Mutating a nanobody against a bacterial methyltransferase

The surface this nanobody covered on its target, a bacterial nucleotide binding methyltransferase, combined strands, stretches of helix and several loops. Aromatic side chains and methionines offered greasy places to rest, while the loops presented acidic groups and backbone available for hydrogen bonds.

The target: MHHFLKANGTFIFSIEHPVFTAEGSQDFIYDEDGNIISFPVDHYFDSGKRTVHFLGQDMTKYHRTITQYFESLRQNGFRVDQLKEPTPGEEMQDIPGMRDEFRRPMMLIFSATNIK

The starting nanobody: QVQLQESGGGLVQAGGSLRLSCAASGNISTTAPYGWYRQAPGKEREFVASITYFDYTNYADSVKGRFTISRDNAKNTVYLQMNSLKPEDTAVYYCAVERRVLGGPVTPKIYWGQGTQVTVSS

In silico complex, binder last:
Amino acid sequence: MHHFLKANGTFIFSIEHPVFTAEGSQDFIYDEDGNIISFPVDHYFDSGKRTVHFLGQDMTKYHRTITQYFESLRQNGFRVDQLKEPTPGEEMQDIPGMRDEFRRPMMLIFSATNIK
Amino acid sequence: QVQLQESGGGLVQAGGSLRLSCAASGNISTTAPYGWYRQAPGKEREFVASITYFDYTNYADSVKGRFTISRDNAKNTVYLQMNSLKPEDTAVYYCAVERRVLGGPVTPKIYWGQGTQVTVSS
């Protein structure tokens, strides 16, 4: 008998995209007329804490590279099957600000199978 | 240019409820952080509540459990549901949003609404 059943259990989860978390502000840069200039990416390989400051309040977030997420899954017995960087569907693009989501990724979705 | 317009203020008895709205116009990201502040006569403007991308929220201790901030991105509107109101909640309430603007100050620029009066009678 060959016991084949086990590497089992598909795991799907999302994280904030490393492009989104890297610089720390998680905000676009605007010109004085209110047009988006760019979304900054900086300090990408400096993984760890980010302090997000807004409206006089601080919130702690964490930044990891794509490699760090991938290797963490692999080292814990998962095979990464798929990655997805979702964008708004056509029906959502009339919502104010939603088309700006094409300017940078916010989310990264992993599909992984436990092979241990 | 970013413009914020508050509404929903008024006079209410202690223990009552009000819902404030903040309609935003201009090019504002769906992930922009919004907040509510208030200023009572003779006092400094103080933080009340904030909401960020993914609907993470933060509240001043004086309002936790009584106030709820929320957003409706389809309407580009932020709300403050105020329950169990007390006379000390009497203030002008301001909506705010931050943006990072090149060519201006390095720190984020904060855009304020005109304010809406909330008066809680005993």
């Amino acid at each position: 008998m060959h016991h084949f059943l086990k590497a089992n259990g598909t795991f799907i989860f999302s994280i904030e995209h490393p492009v989104f978390t890297a610089e720390g502000s998680q905000d676009f840069i605007y010109d004085e007329d209110g047009n988006i200039i760019s979304f900054p990416v900086d300090h990408y390989f400096d993984s760890g804490k980010r302090t997000v400051h807004f409206l006089g309040q601080d919130m702690t977030k964490y930044h990891r590279t794509i490699t760090q997420y991938f290797e963490s899954l692999r080292q814990n017995g998962f095979r990464v099957d798929q990655l997805k960087e979702p964008t708004p569907g056509e029906e959502m693009q009339d919502i104010p600000g939603m088309r700006d989501e094409f300017r940078r990724p916010m989310m990264l979705i992993f599909s992984a199978t436990n092979i241990k | 240019q970013v413009q914020l317009q508050e509404s929903g203020g008024g006079l209410v008895q202690a223990g009552g409820s009000l819902r404030l709205s903040c309609a935003a116009s201009g090019n504002i990201s769906t992930t922009a952080p919004y907040g509510w502040y208030r200023q009572a006569p003779g006092k400094e403007r103080e933080f009340v509540a904030s909401i960020t991308y993914f609907d993470y929220t933060n509240y001043a201790d004086s309002v936790k459990g009584r106030f709820t901030i929320s957003r409706d991105n389809a309407k580009n509107t932020v709300y403050l549901q105020m329950n169990s109101l007390k006379p000390e909640d009497t203030a002008v309430y301001y909506c705010a949003v931050e943006r990072r603007v090149l060519g201006g100050p390095v720190t984020p620029k904060i855009y304020w609404g005109q304010g809406t009066q909330v008066t809680v009678s005993s």

Every structure and binding effect described here was computed, and none was measured. Residues are numbered sequentially along each chain, without an antibody numbering scheme, and CDR1, CDR2 and CDR3 are the nanobody's binding loops. Each variant was built on and compared with the parent sequence, meaning the best design up to that point.

Applied to this binder, Phe54→Leu in CDR2 was predicted to be neutral for binding. The phenylalanine had rested against the target's Glu16, Met106 and Met107, whereas leucine only grazed Glu16 and Lys61. New contacts elsewhere, including binder Ile110 against target Leu55, may have made up the difference. The mutation was not kept.

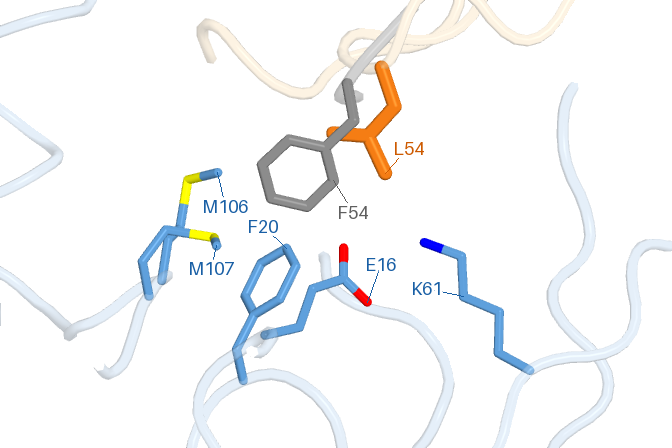
Phe54→Leu, with the old side chain in gray, the new in orange, and target residues including Glu16, Met106 and Met107 in blue. The close-ups each come from a single predicted structure, whose polar contacts are dashed; a bond that most other predictions lack is treated as absent in the text.

Tyr53→Arg in CDR2 with Arg99→Tyr in CDR3 appeared to have no effect on predicted binding. Arg53 stayed against target Phe20 and traded a hydrogen bond to Gln26 for a salt bridge with Asp27, but also approached the target's like-charged Arg104. Tyr99 still met target Tyr30 while losing the hydrogen bond to the Gly34 backbone. Gains and losses plausibly cancelled, and the parent sequence stood.

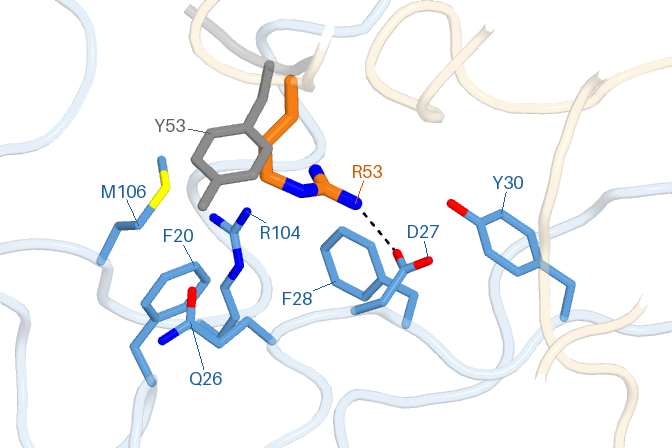
Tyr53→Arg near target Phe20, Gln26, Asp27 and Arg104, with the old binder laid onto the new pose.

In silico, the affinity of the Ser29→Met, Gly35→Ser variant declined relative to the parent sequence. In CDR1, Ser29 had touched target Phe28 and hydrogen bonded through its backbone to Tyr30, while Gly35 hardly reached target Leu55. The variant could not be placed reliably on the target, so the cause stayed unclear, and both mutations were dropped.

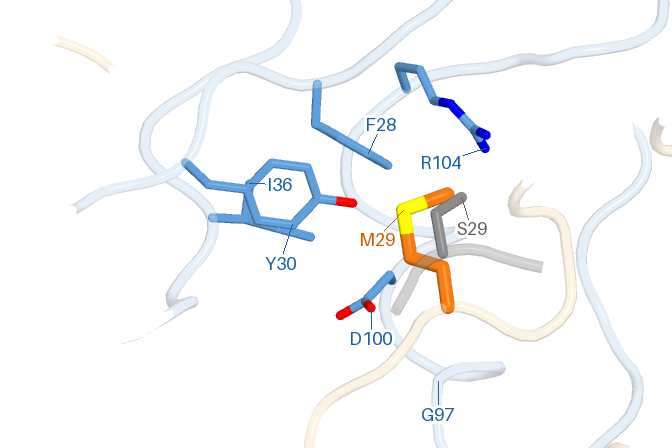
Ser29→Met with target Phe28, Tyr30 and Asp100.

The CDR3 pair Arg99→Met and Val101→Phe was predicted to be detrimental to binding. Arg99 had lain against target Tyr30 and hydrogen bonded to the Gly34 backbone, and Val101 had rested on target Glu32. Methionine lacks arginine's hydrogen bond donors, and phenylalanine needs more room than valine, but no dependable structure emerged to test either explanation.

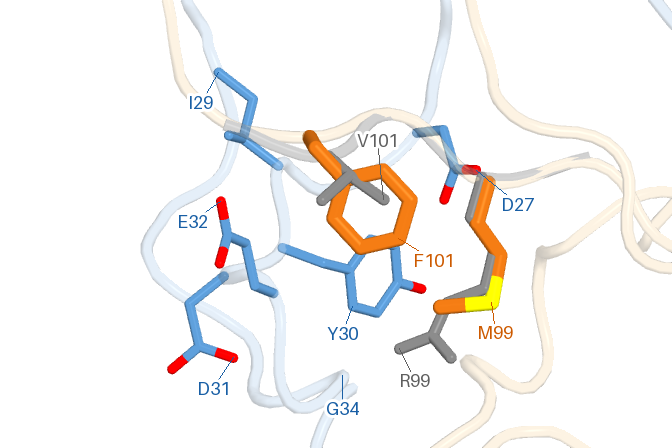
Arg99→Met and Val101→Phe beside target Tyr30, Glu32 and Gly34.

Tyr53→Ile with Val101→Ser appeared to impair modelled binding severely. Tyr53 had fitted among the target's Phe20, Gln26 and Lys61, with a hydrogen bond to Gln26. The pair removed that ring along with valine's nonpolar surface beside target Glu32. Either loss could have mattered, and the predicted complex was too uncertain to say more.

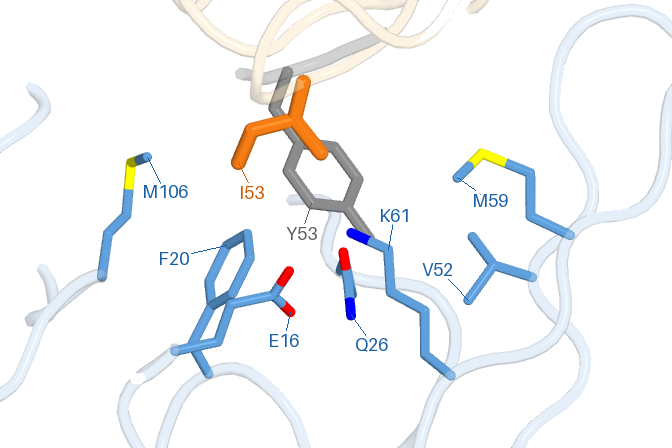
Tyr53→Ile among target Phe20, Gln26 and Lys61.

The computed affinity of the Arg100→Trp variant was on par with the parent sequence. This CDR3 position gave up its salt bridge with target Glu23, but the tryptophan settled against target Asp27, and the backbone hydrogen bond to target Tyr30 survived. The charge therefore seemed replaceable, although the mutation was not carried forward.

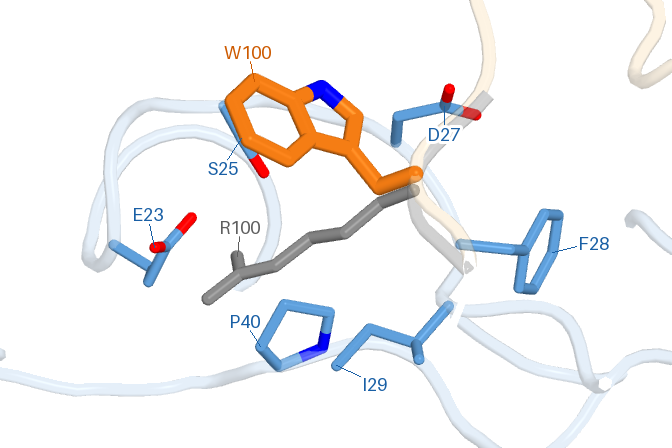
Arg100→Trp with target Glu23, Asp27 and Ile29.

At the same position, Arg100→Ser was predicted to be detrimental to binding. No trustworthy arrangement of the complex came out, but the comparison with tryptophan was instructive. Both mutations removed the charge, and only the small residue did harm, suggesting that this position needed a side chain large enough to reach the target loop.

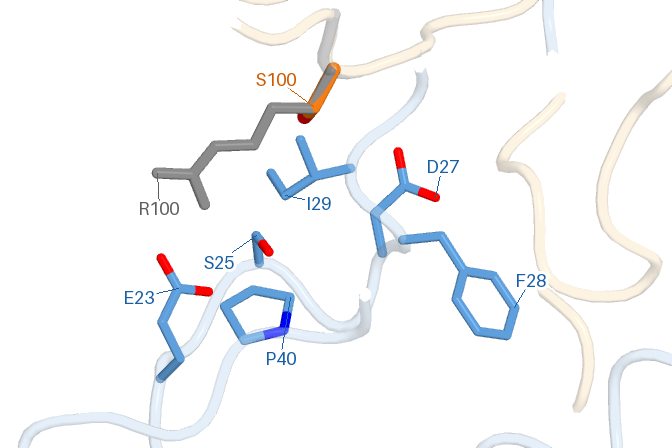
Arg100→Ser with target Glu23, Ser25 and Asp27.

Ser29→Pro with Val101→Asn appeared to impair predicted binding greatly. Proline restricts the backbone and lacks an amide hydrogen, which might have disturbed CDR1 beside target Phe28 and Tyr30. Asparagine put a polar group where valine had met target Glu32. Without a reliable structure, neither could be singled out, and the parent sequence stayed.

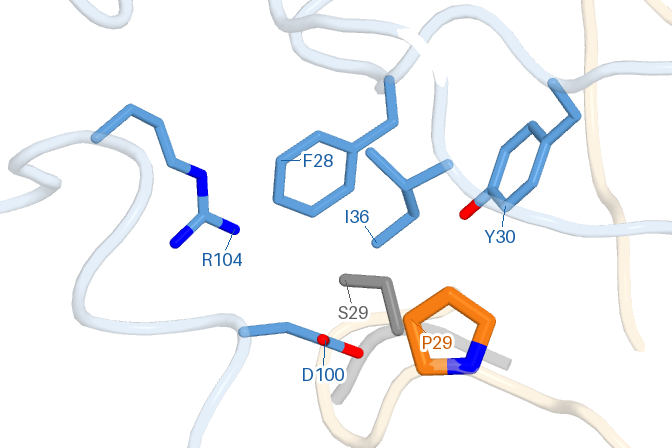
Ser29→Pro near target Phe28, Tyr30 and Ile36.

In silico, the Gly103→Ser variant's affinity improved greatly over the parent sequence. Glycine had made no lasting contact from this spot in CDR3, whereas serine leaned on target Glu32 and hydrogen bonded to it. A hydroxyl is a natural partner for a carboxylate, and replacing flexible glycine may also have steadied the loop. Nearby, binder Val106 gained contact with target Ile29 as Arg100 lost it. This variant became the parent sequence.

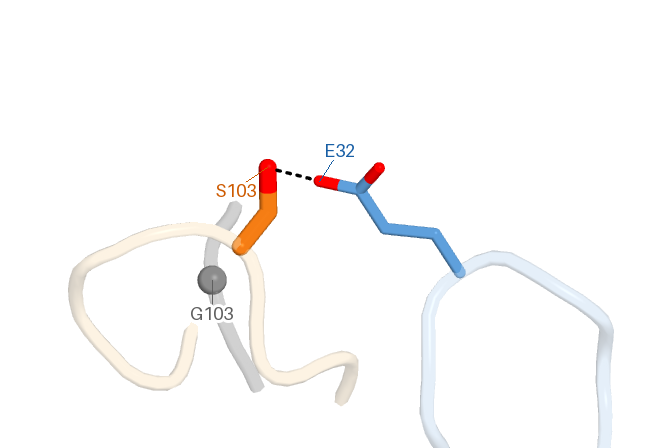
Gly103→Ser beside target Glu32.

Applied to the new parent sequence, Tyr53→Phe with Val101→Ala was predicted to be strongly detrimental to binding. Lacking the hydroxyl, residue 53 lost its hydrogen bond to target Gln26 and its packing on Gln26 and Phe20, keeping only Met106. The shorter Ala101 no longer rested on target Glu32. Both loops lost contact, so the damage could not be assigned to either mutation.

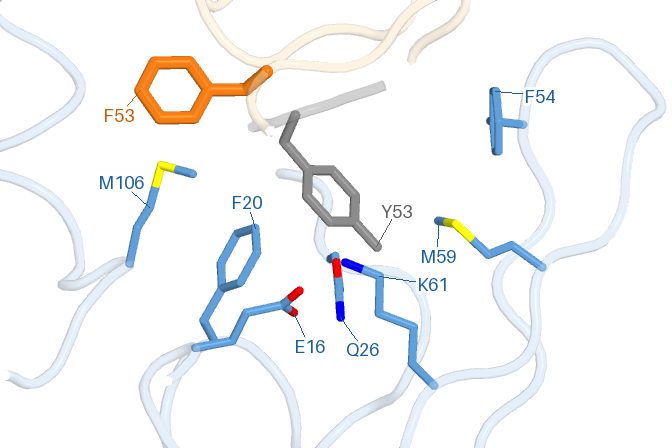
Tyr53→Phe among target Phe20, Gln26 and Met106.

Thr52→Phe with Ser103→Arg appeared to improve modelled binding. In CDR2, Phe52 kept threonine's contacts with the target's Phe54 and Met59 and extended to its Val52, a hydrophobic patch well suited to an aromatic ring. Arg103 lost serine's hydrogen bond but stayed against target Glu32, placing a positive charge by an acid. Either mutation could have supplied the gain, and both entered the parent sequence.

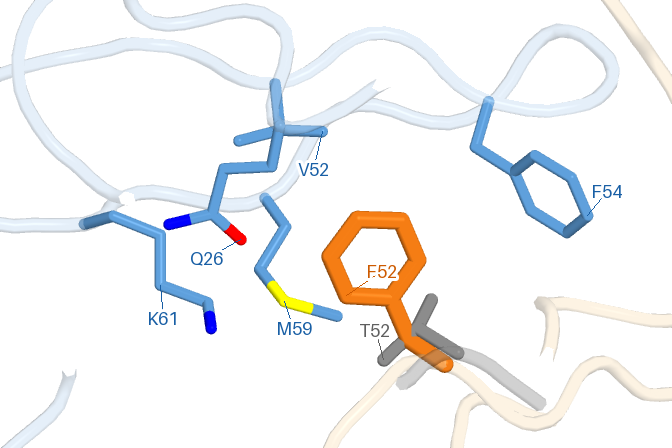
Thr52→Phe with target Val52, Phe54 and Met59.

The computed affinity of the Ser29→Leu, Val101→Ala variant was level with the parent sequence. Ser29 had by now shifted toward target Pro96, Gly97 and Met98, and leucine instead reached Phe28 and Asp100. Ala101 again let go of target Glu32. A useful leucine may have masked a costly alanine, or both may have mattered little. Neither was kept.

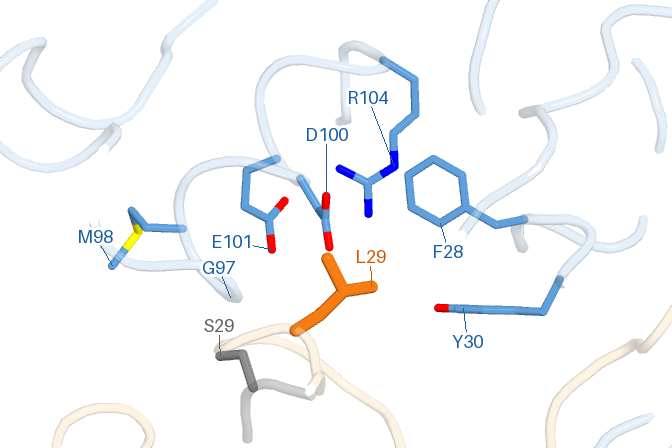
Ser29→Leu near target Phe28, Gly97, Met98 and Asp100.

Together, Phe54→Met and Ala96→Ile were predicted to be detrimental to binding. The binder's Phe54 had nestled among target Glu16, Phe20, Met106 and Met107, and methionine left that cluster for target Met1. Residue 96, in CDR3, touched target Leu55 before and after. The lost ring was a possible cause, but leucine had earlier been tolerated at 54, so the bulkier Ile96 may have contributed.

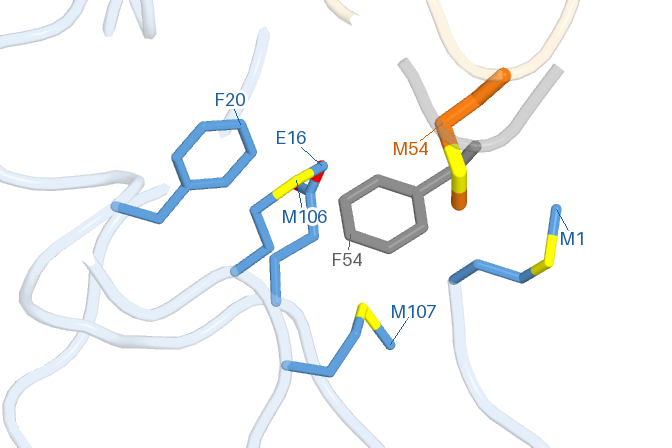
Phe54→Met with target Met1, Glu16, Phe20, Met106 and Met107.

Gly26→Tyr with Asn27→Ser, both in CDR1, appeared to leave predicted binding unchanged. Tyrosine lay against target Pro96, which glycine had only brushed, while serine lost asparagine's faint contacts with target Gly34, Gly97 and Asp100. The added packing brought no evident net benefit, and the pair was set aside.

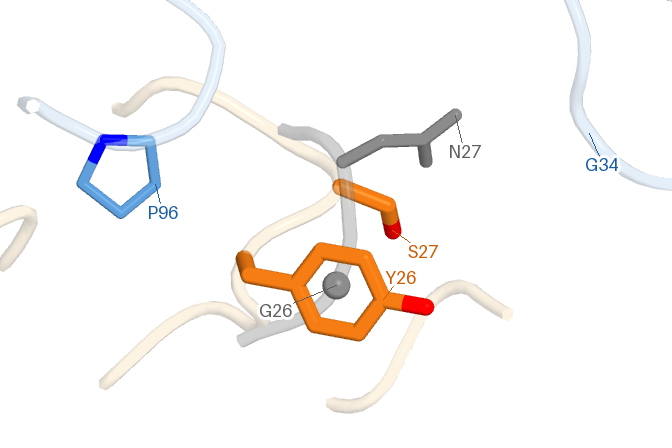
Gly26→Tyr and Asn27→Ser near target Gly34 and Pro96.

In silico, the affinity of the variant carrying Asn27→Ser alone was on par with the parent sequence, which was retained. Serine skimmed target Gly34, Gly97 and Asp100 much as asparagine had. This also suggested that the preceding pair had not hidden a large effect of Tyr26.

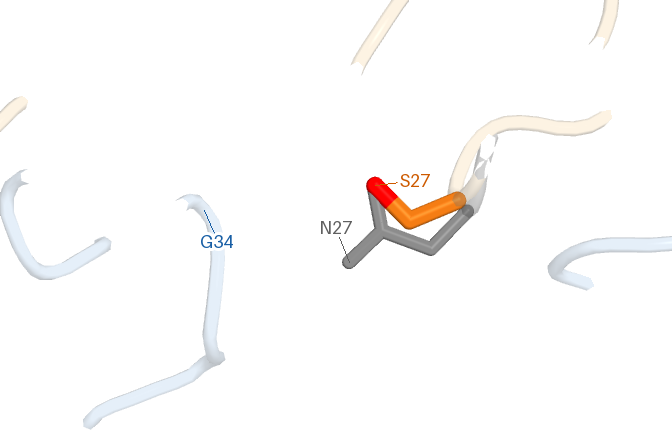
Asn27→Ser near target Gly34.

Applied to CDR1, Asn27→Phe with Pro33→Gln was predicted to be highly detrimental to binding. Phe27 scarcely reached target Asp100, and Gln33 still touched target Phe54 as proline had, so the contacts did not explain so large a drop. Losing proline's restraint on the loop was one possibility.

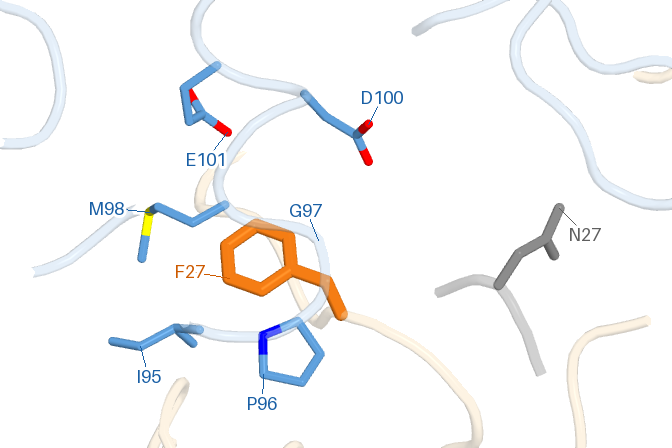
Asn27→Phe near target Pro96, Gly97 and Asp100, with the old binder laid onto the new pose.

Tyr53→Gly appeared to impair modelled binding. Tyrosine had pressed against target Phe20 and Met106, while glycine made only glancing contact with Phe20, Gln26 and Lys61. Binder Ala96 and Glu98 also lost their packing on target Leu55. As a lone mutation, this gave the most direct evidence that the side chain at 53 contributed, and tyrosine stayed.

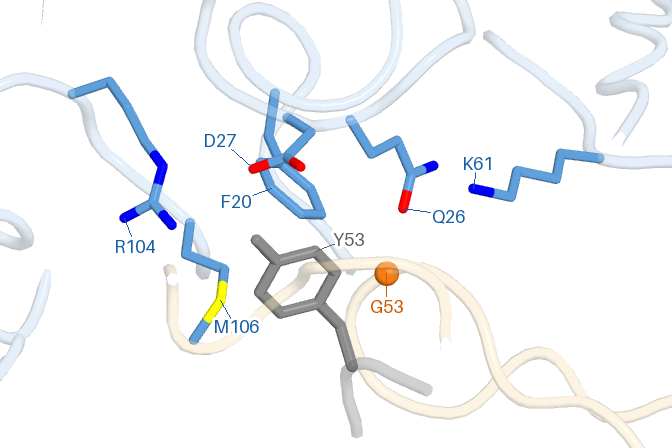
Tyr53→Gly among target Phe20, Gln26, Lys61 and Met106.

The computed affinity of the Ser29→Ile, Thr31→Ser variant improved over the parent sequence. Binder Ile29 exchanged serine's contacts with target Pro96, Gly97 and Met98 for packing on Phe28 and Asp100. Where Thr31 had rested on target Met98, Ser31 hydrogen bonded to Glu101 and Arg104 and touched Met106. This mix of nonpolar and polar contacts plausibly seated CDR1 better, though neither mutation was tested alone. Both were kept.

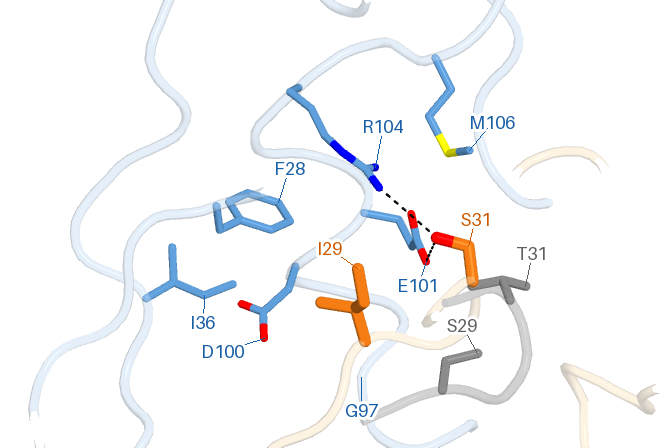
Ser29→Ile and Thr31→Ser with target Phe28, Asp100, Glu101, Arg104 and Met106.

That variant was the best design overall. It carried Ser29→Ile, Thr31→Ser, Thr52→Phe and Gly103→Arg, had a confidently modelled interface, and was predicted to bind far better than the starting nanobody.

Its sequence: QVQLQESGGGLVQAGGSLRLSCAASGNIITSAPYGWYRQAPGKEREFVASIFYFDYTNYADSVKGRFTISRDNAKNTVYLQMNSLKPEDTAVYYCAVERRVLRGPVTPKIYWGQGTQVTVSS

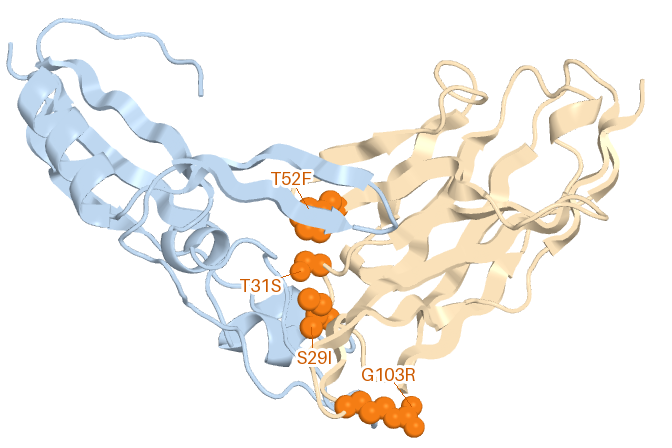
The whole final complex, with the target in pale blue, the binder in pale orange and the side chains that differ from the start as orange spheres.

For this target, the predictions favored an aromatic CDR2 over the hydrophobic patches. Binder Phe52 covered the target's Val52, Phe54 and Met59, while binder Tyr53 and Phe54 both met the target's Phe20 and Met106. There was some latitude, since leucine at 54 was tolerated, as was arginine at 53 within a pair. Alongside them, binder Tyr37 and Glu98 hydrogen bonded to the backbone of target Leu55, though neither was varied.

In CDR3, the predictions favored a large residue at 100, backbone hydrogen bonds from 100 and 102 to target Tyr30, and a partner for target Glu32 at 103. Serine there gave the one large gain traceable to a single mutation, and arginine formed a salt bridge in the final model. In CDR1, they favored a branched hydrophobic residue at 29 against target Phe28, combined with a small hydroxyl side chain at 31 for target Glu101 and Arg104.

The predictions argued most directly against shrinking binder positions 53 and 100 to very small residues. With less certainty, because those mutations came in pairs, they also discouraged replacing the binder's Pro33 or Val101.